# Side-chain swaps in a nanobody against a phosphotransferase IIA component

The starting design is a nanobody that sits against a mainly helical face of its target, the mannose/fructose-specific IIA component of a phosphotransferase system from Bacillota. Every structure and outcome here is a prediction, with no binding measurement behind it.

Target sequence: MKVIVVSHGSYARGLVDTAQMIAGEQEDLEAFGLEPEESVDTLREKIRESIEQTSEGEEVLILTDLFYGSPFNTVISLMSECDLYHVTGINLPLMMEVVMGRYAGKSAQEVCKDLLKAAPETVKDVRELYKEVEE

Starting nanobody: QVQLQESGGGLVQPGGSLRLSCAASGSLSNKNLVGWYRQVPGKERELVATIVSGIYLYFADSARGRFTISRGNAKNTVYLQMNNLKPEDTAVYYCWSGNFKDRKDETWGQGTQVTVSS

Computed backbone of the complex, before any changes:
């Protein structure tokens, strides 16, 4: 499966770079950022080119930073033209679930379901965790 | 060349716990994946849990919340703690190590039977 991360600014690049620091270099994993001076049309064409270069029969999963943000809306516009999966609100723990789910041979649909299940557990109040350990 | 040996399998009642151990006869430092698969007869092996580069813990959906994975102090031992066991957890459990860059660069243990039955 091809995985594309799309964000405002450098977030997608940093996320991909960090995931590769942990898991090692990943094939078919790309990042695109919308810079303040870059048009949405330029971003859309970069993403479309990446989708078109995907091997025949291989699924595409796109991950975006913020619900209703410009990266999100750009990917929405491509969903009318391309068969792809889309999850928004990506963070590093969820990115690791994607990398490992892909390695484990899961379909894009299975990975999407896993991300929704995992998402509530990716952010923790550590002060509350200390109370549970001490009690 | 690394060899993997599992131990700790056995018969346990539903709701019980088991701790599986895997001893490596060499360094696992050249593998960035180490963990556990299981196989029910007539089915494909499935990933249960793995440690990614000693940092990230990954679990199959069936194991999430019930199983934990860890490495021993010497880095040559991997543990799978299985809690709240169910009959569907009955399988042969294999210690395994792999490499993201080369899917063929895998090492498998001999397997240990876990049976969950009343």
């Amino acid at each position: 499966m091809k995985v594309i991360v799309v964000s405002h600014g450098s977030y997608a690049r940093g996320l991909v770079d960090t995931a590769q620091m942990i898991a090692g270099e990943q094939e078919d994993l790309e990042a695109f950022g919308l810079e303040p001076e870059e048009s949405v049309d330029t971003l859309r064409e970069k993403i479309r080119e990446s989708i078109e270069q995907t091997s025949e029969g291989e699924e595409v999963l796109i991950l975006t930073d913020l619900f209703y943000g410009s990266p999100f809306n750009t990917v929405i516009s491509l969903m009318s033209e391309c068969d792809l999966y889309h999850v928004t609100g990506i963070n590093l723990p969820l990115m690791m679930e994607v990398v490992m789910g892909r390695y484990a041979g899961k379909s894009a649909q299975e990975v999407c379901k896993d991300l929704l299940k995992a998402a509530p557990e990716t952010v923790k109040d550590v002060r509350e965790l200390y109370k549970e350990v001490e009690e | 060349q690394v060899q993997l040996q599992e131990s700790g399998g056995g018969l346990v009642q539903p709701g019980g716990s088991l701790r599986l151990s895997c001893a490596a006869s060499g360094s696992l430092s050249n593998k960035n994946l180490v963990g556990w698969y299981r196989q029910v007869p007539g089915k494909e092996r499935e990933l249960v849990a793995t440690i990614v580069s000693g940092i990230y813990l990954y679990f199959a959906d069936s194991a999430r919340g019930r199983f934990t994975i860890s490495r021993g102090n010497a880095k040559n031992t991997v543990y799978l703690q299985m809690n709240n066991l169910k009959p569907e957890d009955t399988a042969v459990y294999y210690c395994w190590s792999g490499n993201f860059k080369d899917r063929k660069d895998e090492t498998w243990g001999q397997g240990t039977q876990v049976t969950v039955s009343s």

Residues are numbered sequentially along each chain, without an antibody numbering scheme. The nanobody's Leu33 in CDR1, Val52, Ile55, Tyr56 and Tyr58 in CDR2, and Trp96, Phe100 and Arg103 in CDR3 cover a largely nonpolar patch that includes target Ile22, Ala23, Met96, Val99, Met100 and Tyr103. Framework residues Asp61 and Arg64 form salt bridges with target Lys117 and Glu97, respectively.

All swaps are in the nanobody. Each mutant is built from and compared with the working design, the best so far, which at first is the starting design.

## 1. Ile55 to Val

Q: Ile55 in CDR2 packs against target Ile22. What happens when it becomes Val?

A: Predicted affinity holds about level, and the working design stays. Val55 still reaches target Ile22, so the extra carbon of isoleucine appears dispensable.

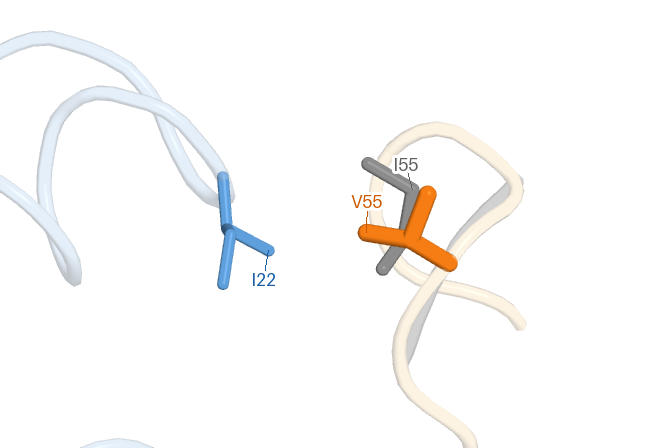
Ile55 to Val beside target Ile22, with the old side chain in gray, the new one in orange and target residues in blue. Throughout, dashed lines are the polar contacts of just the one model drawn; a bond that most other predictions lack is treated as absent in the text.

## 2. Ser53 to Asn

Q: Ser53 in CDR2 hydrogen-bonds to the backbone of target Ile22. How does Asn compare?

A: Computed binding hardly moves, so the swap is not kept. Asn53 bonds to the backbone of both target Ile22 and Ala23, and the nanobody's Tyr56 gains packing on Ile22. However, Tyr56 and Tyr58 lose their hydrogen bonds to target Glu97 and Lys106. The gains and losses may cancel.

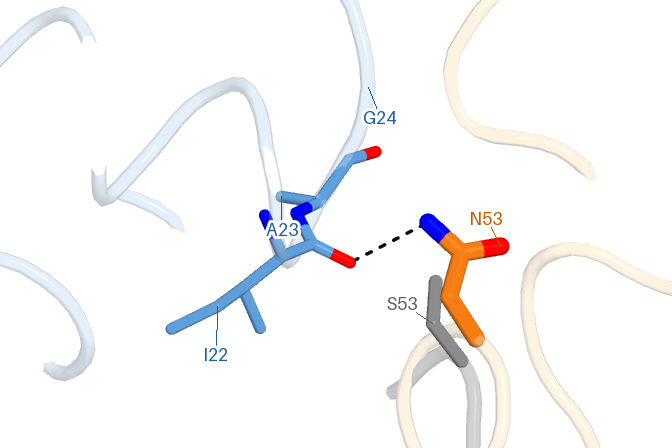
Ser53 to Asn, with target Ile22, Ala23 and Gly24.

## 3. Tyr58 to Arg, Phe100 to Trp, Lys101 to Arg

Q: Tyr58 packs against target Glu97 and Met100 and hydrogen-bonds to Lys106. Phe100 nestles among target Ala23, Gln26, Val99, Met100 and Tyr103, while Lys101 only grazes target Glu25. What follows when they become Arg, Trp and Arg, respectively?

A: Predicted affinity falls steeply, and the mutant is dropped. It cannot be placed reliably on the target. Arg58 might put a charge too near target Met100, or Trp100 might overfill its site, but the effects cannot be separated.

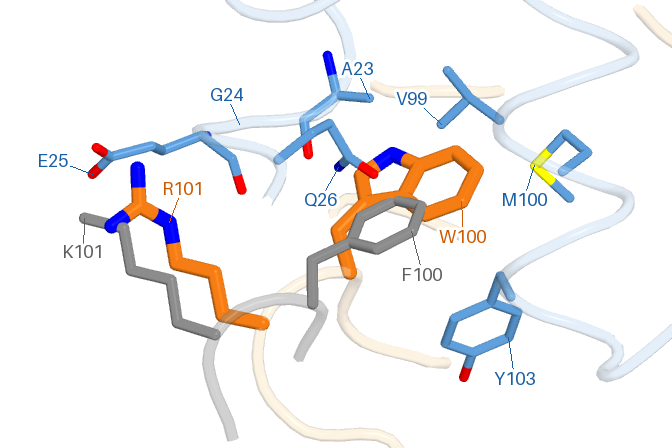
Phe100 to Trp and Lys101 to Arg, with target residues including Glu25, Gln26, Val99, Met100 and Tyr103.

## 4. Thr50 to Arg, Tyr56 to Asp, Phe100 to Trp

Q: Thr50 brushes target Met100. Tyr56 packs against target Met96 and hydrogen-bonds to Glu97 and the Pro93 backbone. What if they become Arg and Asp, while Phe100, in its site by target Val99, becomes Trp?

A: The modelled interface deteriorates severely, and none of the swaps is kept. No dependable binding arrangement emerges. Asp56 would trade a ring for a negative charge near target Glu97, a plausible penalty, though the two bulkier replacements could also contribute.

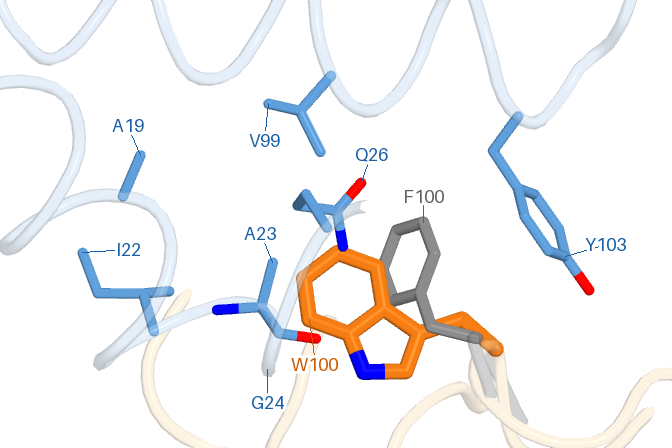
Phe100 to Trp, with the mutant laid onto the earlier design's pose near target Ile22, Ala23, Gln26, Val99 and Tyr103.

## 5. Asn32 to Gln

Q: Asn32 in CDR1 hydrogen-bonds to the backbone of target Ala23. What does the longer amide of Gln do?

A: Computed binding goes up, and this mutant becomes the working design. Gln32 keeps the backbone bond, and the nanobody's Glu106 gains a hydrogen bond to target Tyr103. The extra reach may let the nanobody settle more comfortably.

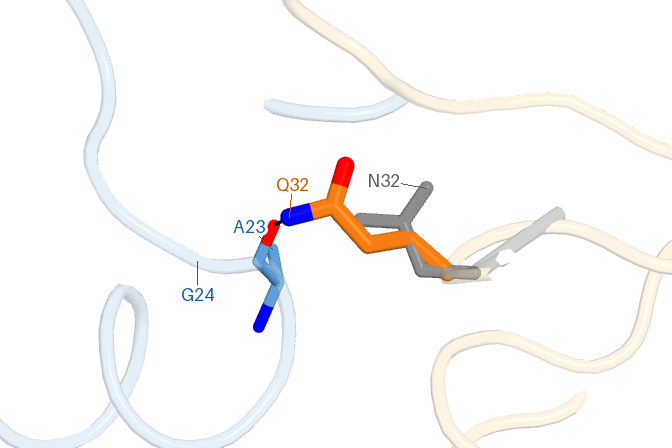
Asn32 to Gln, with target Ala23 and Gly24.

## 6. Ser53 to Gly

Q: Ser53 still hydrogen-bonds to the backbone of target Ile22. What is the effect of Gly, which has no side chain?

A: The modelled interface improves, so Gly53 joins Gln32 in the working design. Gly53 hardly meets target Ile22. The nanobody also loses the Asp61 salt bridge to target Lys117 and the Glu106 bond to target Tyr103. These contacts do not explain the gain, though glycine's backbone freedom might ease the CDR2 turn.

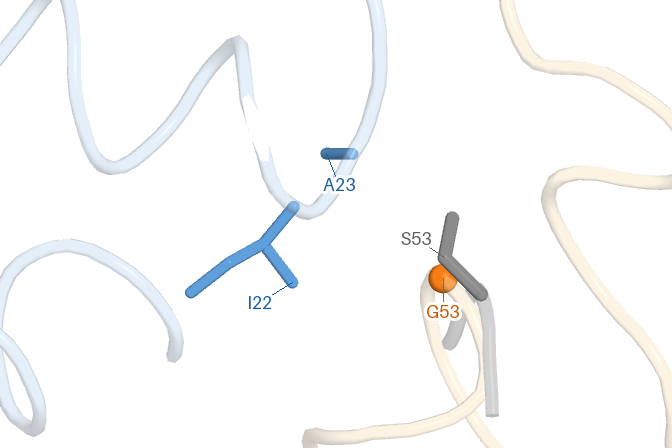
Ser53 to Gly, with target Ile22 and Ala23.

## 7. Tyr56 to Arg

Q: Tyr56 lies against target Met96 and bonds to Glu97 and the Pro93 backbone. How does the design respond to Arg here?

A: Predicted affinity falls sharply, and Tyr56 stays. The mutant's position on the target is too uncertain to assign contacts. Arginine could in principle pair with target Glu97, but it probably cannot reproduce tyrosine's combination of a rigid packing surface and a well-placed hydroxyl.

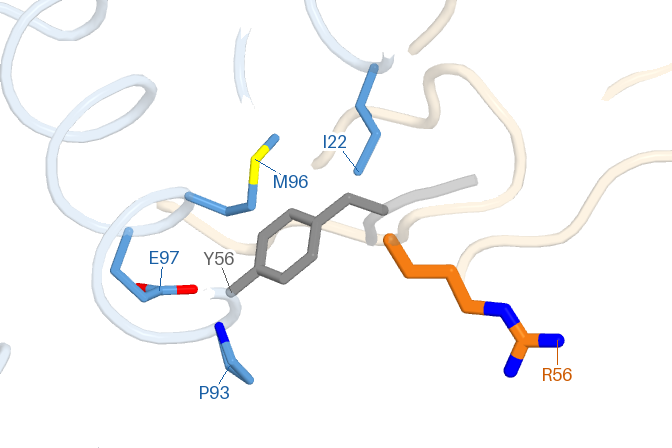
Tyr56 to Arg, with the mutant laid onto the earlier design's pose near target Ile22, Pro93, Met96 and Glu97.

## 8. Ile55 to Val

Q: Ile55 continues to touch target Ile22. How does Val fare with Gln32 and Gly53 in place?

A: Computed binding is essentially unchanged, and Ile55 remains. Val55 again preserves the contact, suggesting that either branched nonpolar side chain suits this spot.

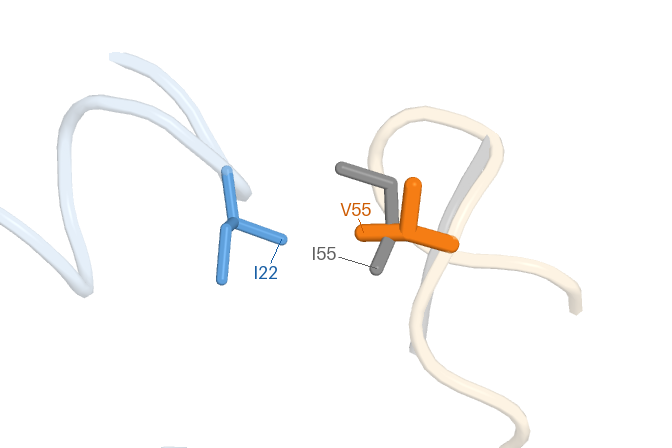
Ile55 to Val, next to target Ile22.

## 9. Gln32 to Trp, Tyr56 to Ile, Phe100 to Leu

Q: Gln32 bonds to the backbone of target Ala23, Tyr56 engages target Pro93, Met96 and Glu97, and Phe100 fills the site by target Val99 and Met100. What comes of Trp, Ile and Leu in their respective places?

A: Computed binding goes down a long way, and the mutant is set aside. It finds no convincing placement. Ile56 cannot make tyrosine's side-chain hydrogen bonds, Leu100 offers less packing surface and Trp32 adds bulk. Any or all of these could be responsible.

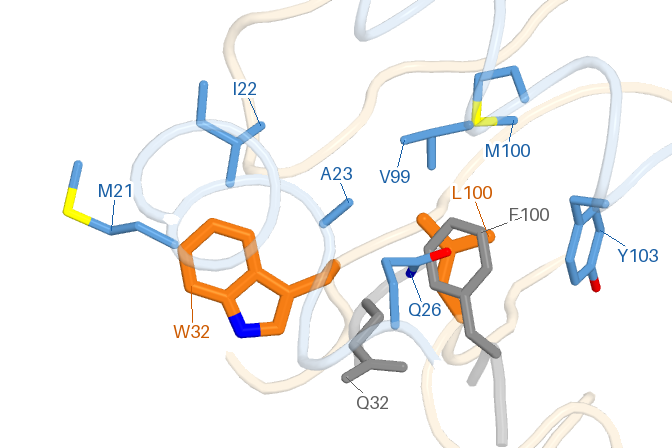
Phe100 to Leu and Gln32 to Trp, with target residues including Ala23, Gln26, Val99, Met100 and Tyr103.

## 10. Leu33 to Tyr

Q: Leu33 in CDR1 rests on target Met100 and Tyr103. What happens with Tyr?

A: The modelled interface deteriorates, so Leu33 is retained. Tyr33 keeps target Met100 and bonds to the Ala23 backbone, but no longer packs against Tyr103. Although the nanobody's Val52 gains contact with target Ile22, Phe100 loses target Val99 and Met100, and Tyr56 loses its bond to target Pro93. The larger ring seems to displace its neighbours.

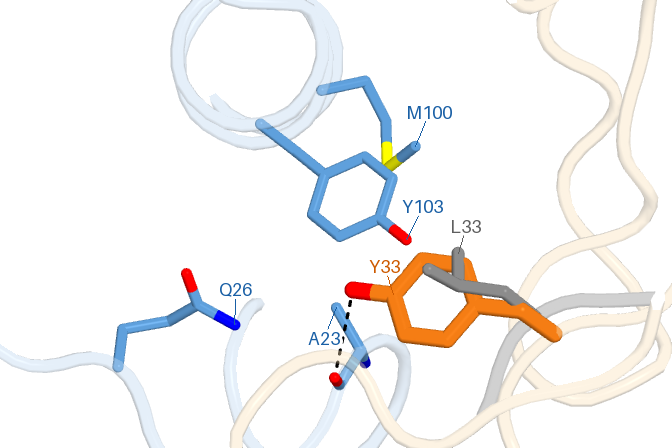
Leu33 to Tyr, with target Ala23, Gln26, Met100 and Tyr103.

## 11. Lys104 to Gly

Q: Lys104 in CDR3 has no lasting contact with the target. What does replacing it with Gly do?

A: Predicted affinity stays about the same, as does the working design. Gly104 makes no stable contact either, consistent with a position outside the binding surface.

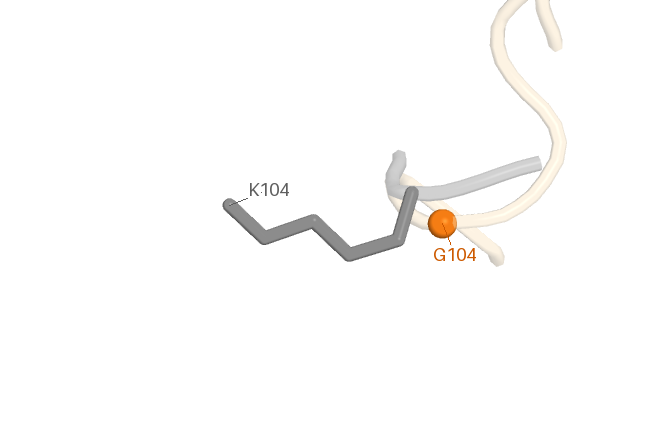
Lys104 to Gly, with no target residue near enough to be drawn.

## 12. Phe100 to Tyr

Q: Phe100 packs among target Ala23, Gln26, Val99, Met100 and Tyr103. What follows when Tyr adds a hydroxyl to the ring?

A: Predicted affinity falls, and Phe100 stays. Tyr100 hydrogen-bonds to target Gln26 and the Val99 backbone, and the nanobody's Glu106 regains its bond to target Tyr103, but the ring loses its packing on target Ala23. Accommodating the hydroxyl may shift the ring and cost more in shed water than the new bonds repay.

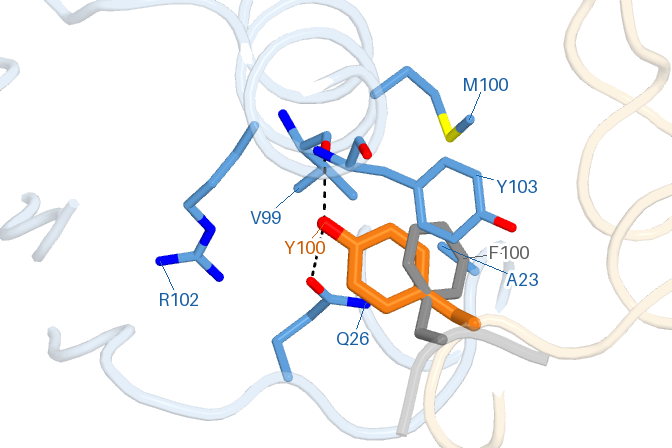
Phe100 to Tyr, with target Ala23, Gln26, Val99, Met100, Arg102 and Tyr103.

## 13. Tyr56 to His

Q: Tyr56 spans target Pro93, Met96 and Glu97. How does His, another polar ring, compare?

A: The modelled interface deteriorates badly, and the swap is discarded. No trustworthy complex emerges. Histidine is probably too short to pack against target Met96 while reaching tyrosine's hydrogen-bond partners. As with Arg, the ability to hydrogen-bond seems insufficient without the right shape.

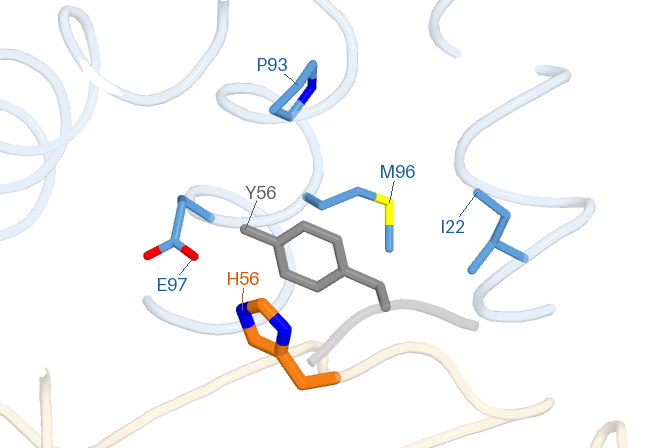
Tyr56 to His, with the mutant laid onto the earlier design's pose near target Ile22, Pro93, Met96 and Glu97.

## 14. Lys31 to Arg, Ile55 to Val, Tyr58 to Trp

Q: Lys31 in CDR1 has no persistent target contact, Ile55 touches target Ile22, and Tyr58 packs against target Glu97 and Met100 and bonds to Lys106. What happens when they become Arg, Val and Trp, respectively?

A: Predicted affinity rises, and all three swaps enter the working design. Arg31 also lacks a lasting contact, and Val55 keeps target Ile22. Trp58 packs against target Met100 and Ala104, giving up Glu97 and Lys106. The nanobody's Leu47 gains packing on target Tyr103, and its Arg103 adds a hydrogen bond to that residue. The broader ring of Trp58 may suit this nonpolar surface, but it is not tested alone, so the credit belongs to the combination.

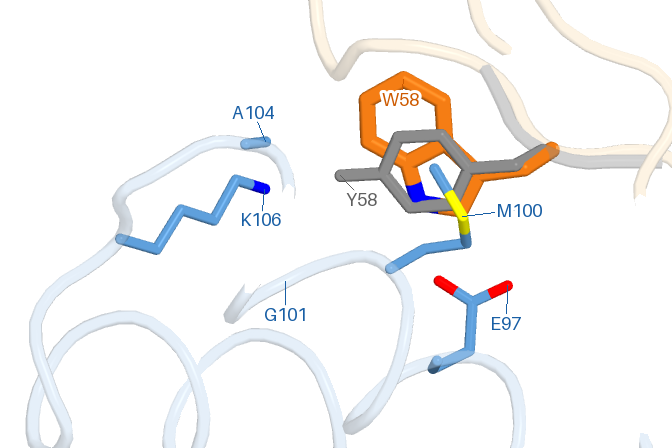
Tyr58 to Trp, with target Glu97, Met100, Gly101, Ala104 and Lys106.

## 15. Phe100 to Tyr

Q: Phe100 keeps its contacts with target Ala23, Gln26, Val99, Met100 and Tyr103. How does Tyr fare in the updated working design?

A: Computed binding goes down, and Phe100 is again retained. Tyr100 bonds to target Gln26 and the backbone of Val99 and Tyr103, yet loses packing on Ala23 and Met100. The nanobody's Thr50 also slips off target Met100. Both Tyr100 mutants suggest that nonpolar fit matters more here than added hydrogen bonds.

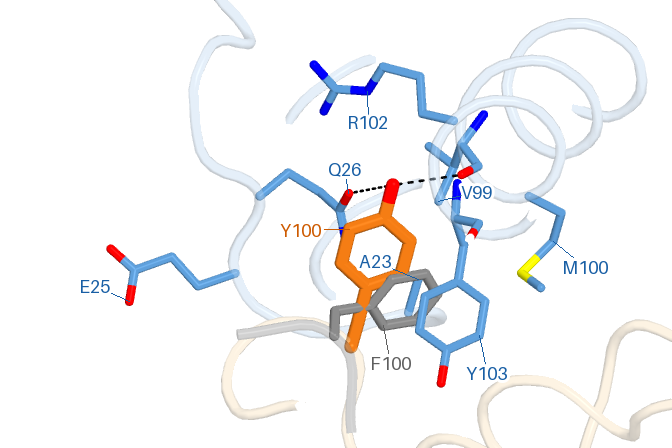
Phe100 to Tyr, with target residues including Ala23, Gln26, Val99, Met100 and Tyr103.

## 16. Lys101 to Tyr

Q: Lys101 in CDR3 now forms a salt bridge with target Glu25. What does Tyr do in its place?

A: The modelled interface deteriorates, so Lys101 stays. Tyr101 finds no regular partner on the target. The likely cost is the loss of a positive charge beside an acidic target loop.

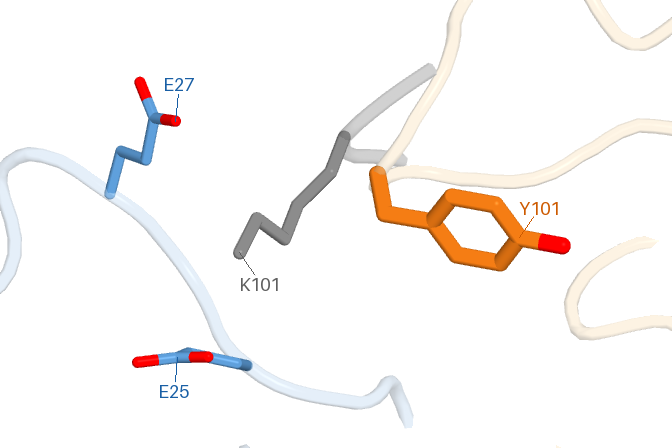
Lys101 to Tyr, with target Glu25 and Glu27.

## 17. Val55 to Ser

Q: Val55 packs against target Ile22. What happens when it becomes Ser?

A: Predicted affinity falls, and Val55 is kept. Ser55 loses steady contact with the target. The nanobody's Tyr56 picks up target Ile22 but loses its bonds to Pro93 and Glu97, and Thr50 leaves target Met100. Renewed packing and a salt bridge between Asp61 and target Lys117 do not compensate. A branched nonpolar residue at 55 may both cover target Ile22 and hold Tyr56 in place.

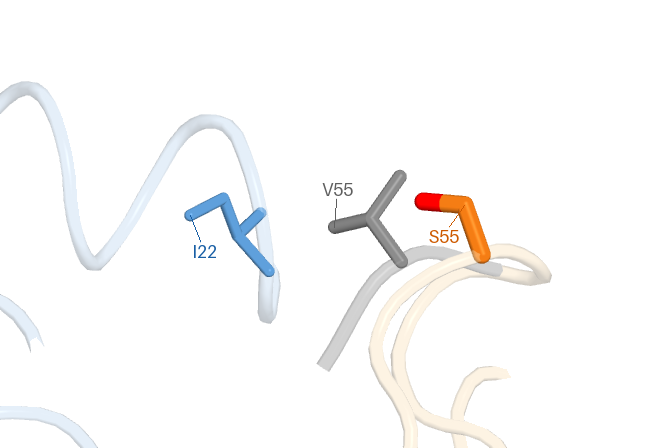
Val55 to Ser, beside target Ile22.

## What this target wants from a binder

The best design overall is mutant 14, which carries Lys31 to Arg, Asn32 to Gln, Ser53 to Gly, Ile55 to Val and Tyr58 to Trp. Its predicted affinity is far above that of the starting design, though confidence in the modelled interface is only moderate.

Final nanobody: QVQLQESGGGLVQPGGSLRLSCAASGSLSNRQLVGWYRQVPGKERELVATIVGGVYLWFADSARGRFTISRGNAKNTVYLQMNNLKPEDTAVYYCWSGNFKDRKDETWGQGTQVTVSS

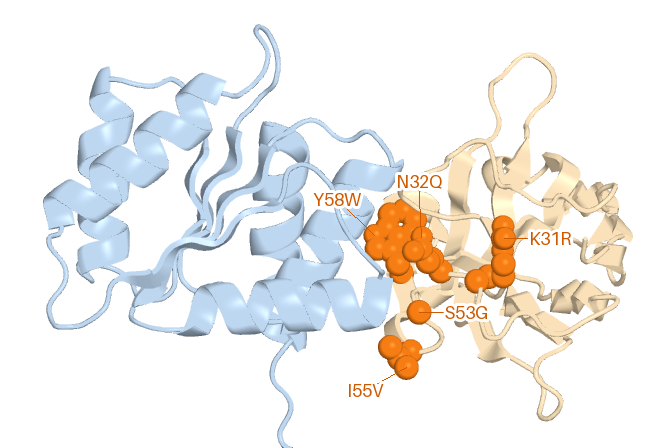
The whole final complex, with the target in pale blue, the nanobody in pale orange and the side chains that differ from the start as orange spheres.

The predictions favor close nonpolar packing around target Met100 and Tyr103. The nanobody's Leu33 and Phe100 touch both. Its Thr50, Val52 and Trp58 help cover Met100, while Leu47, Trp96 and Arg103 gather on Tyr103. In CDR2, position 56 appears to need tyrosine's ring and hydroxyl to engage target Pro93, Met96 and Glu97, and position 55 takes Val or Ile against target Ile22. Gly at 53 and Gln at 32 are each favored, while Trp58 is supported only in combination.

Around this core, the modelled interface pairs opposite charges: the nanobody's Lys101 with target Glu25, Arg64 with target Glu97, and Asp61 with target Lys106. Of these, only Lys101 is probed by swaps.

The predictions argue against replacing Tyr56, putting Ser at 55 or removing the positive charge at 101. They also disfavor Tyr at 33 or 100, where new hydrogen bonds come at the expense of packing.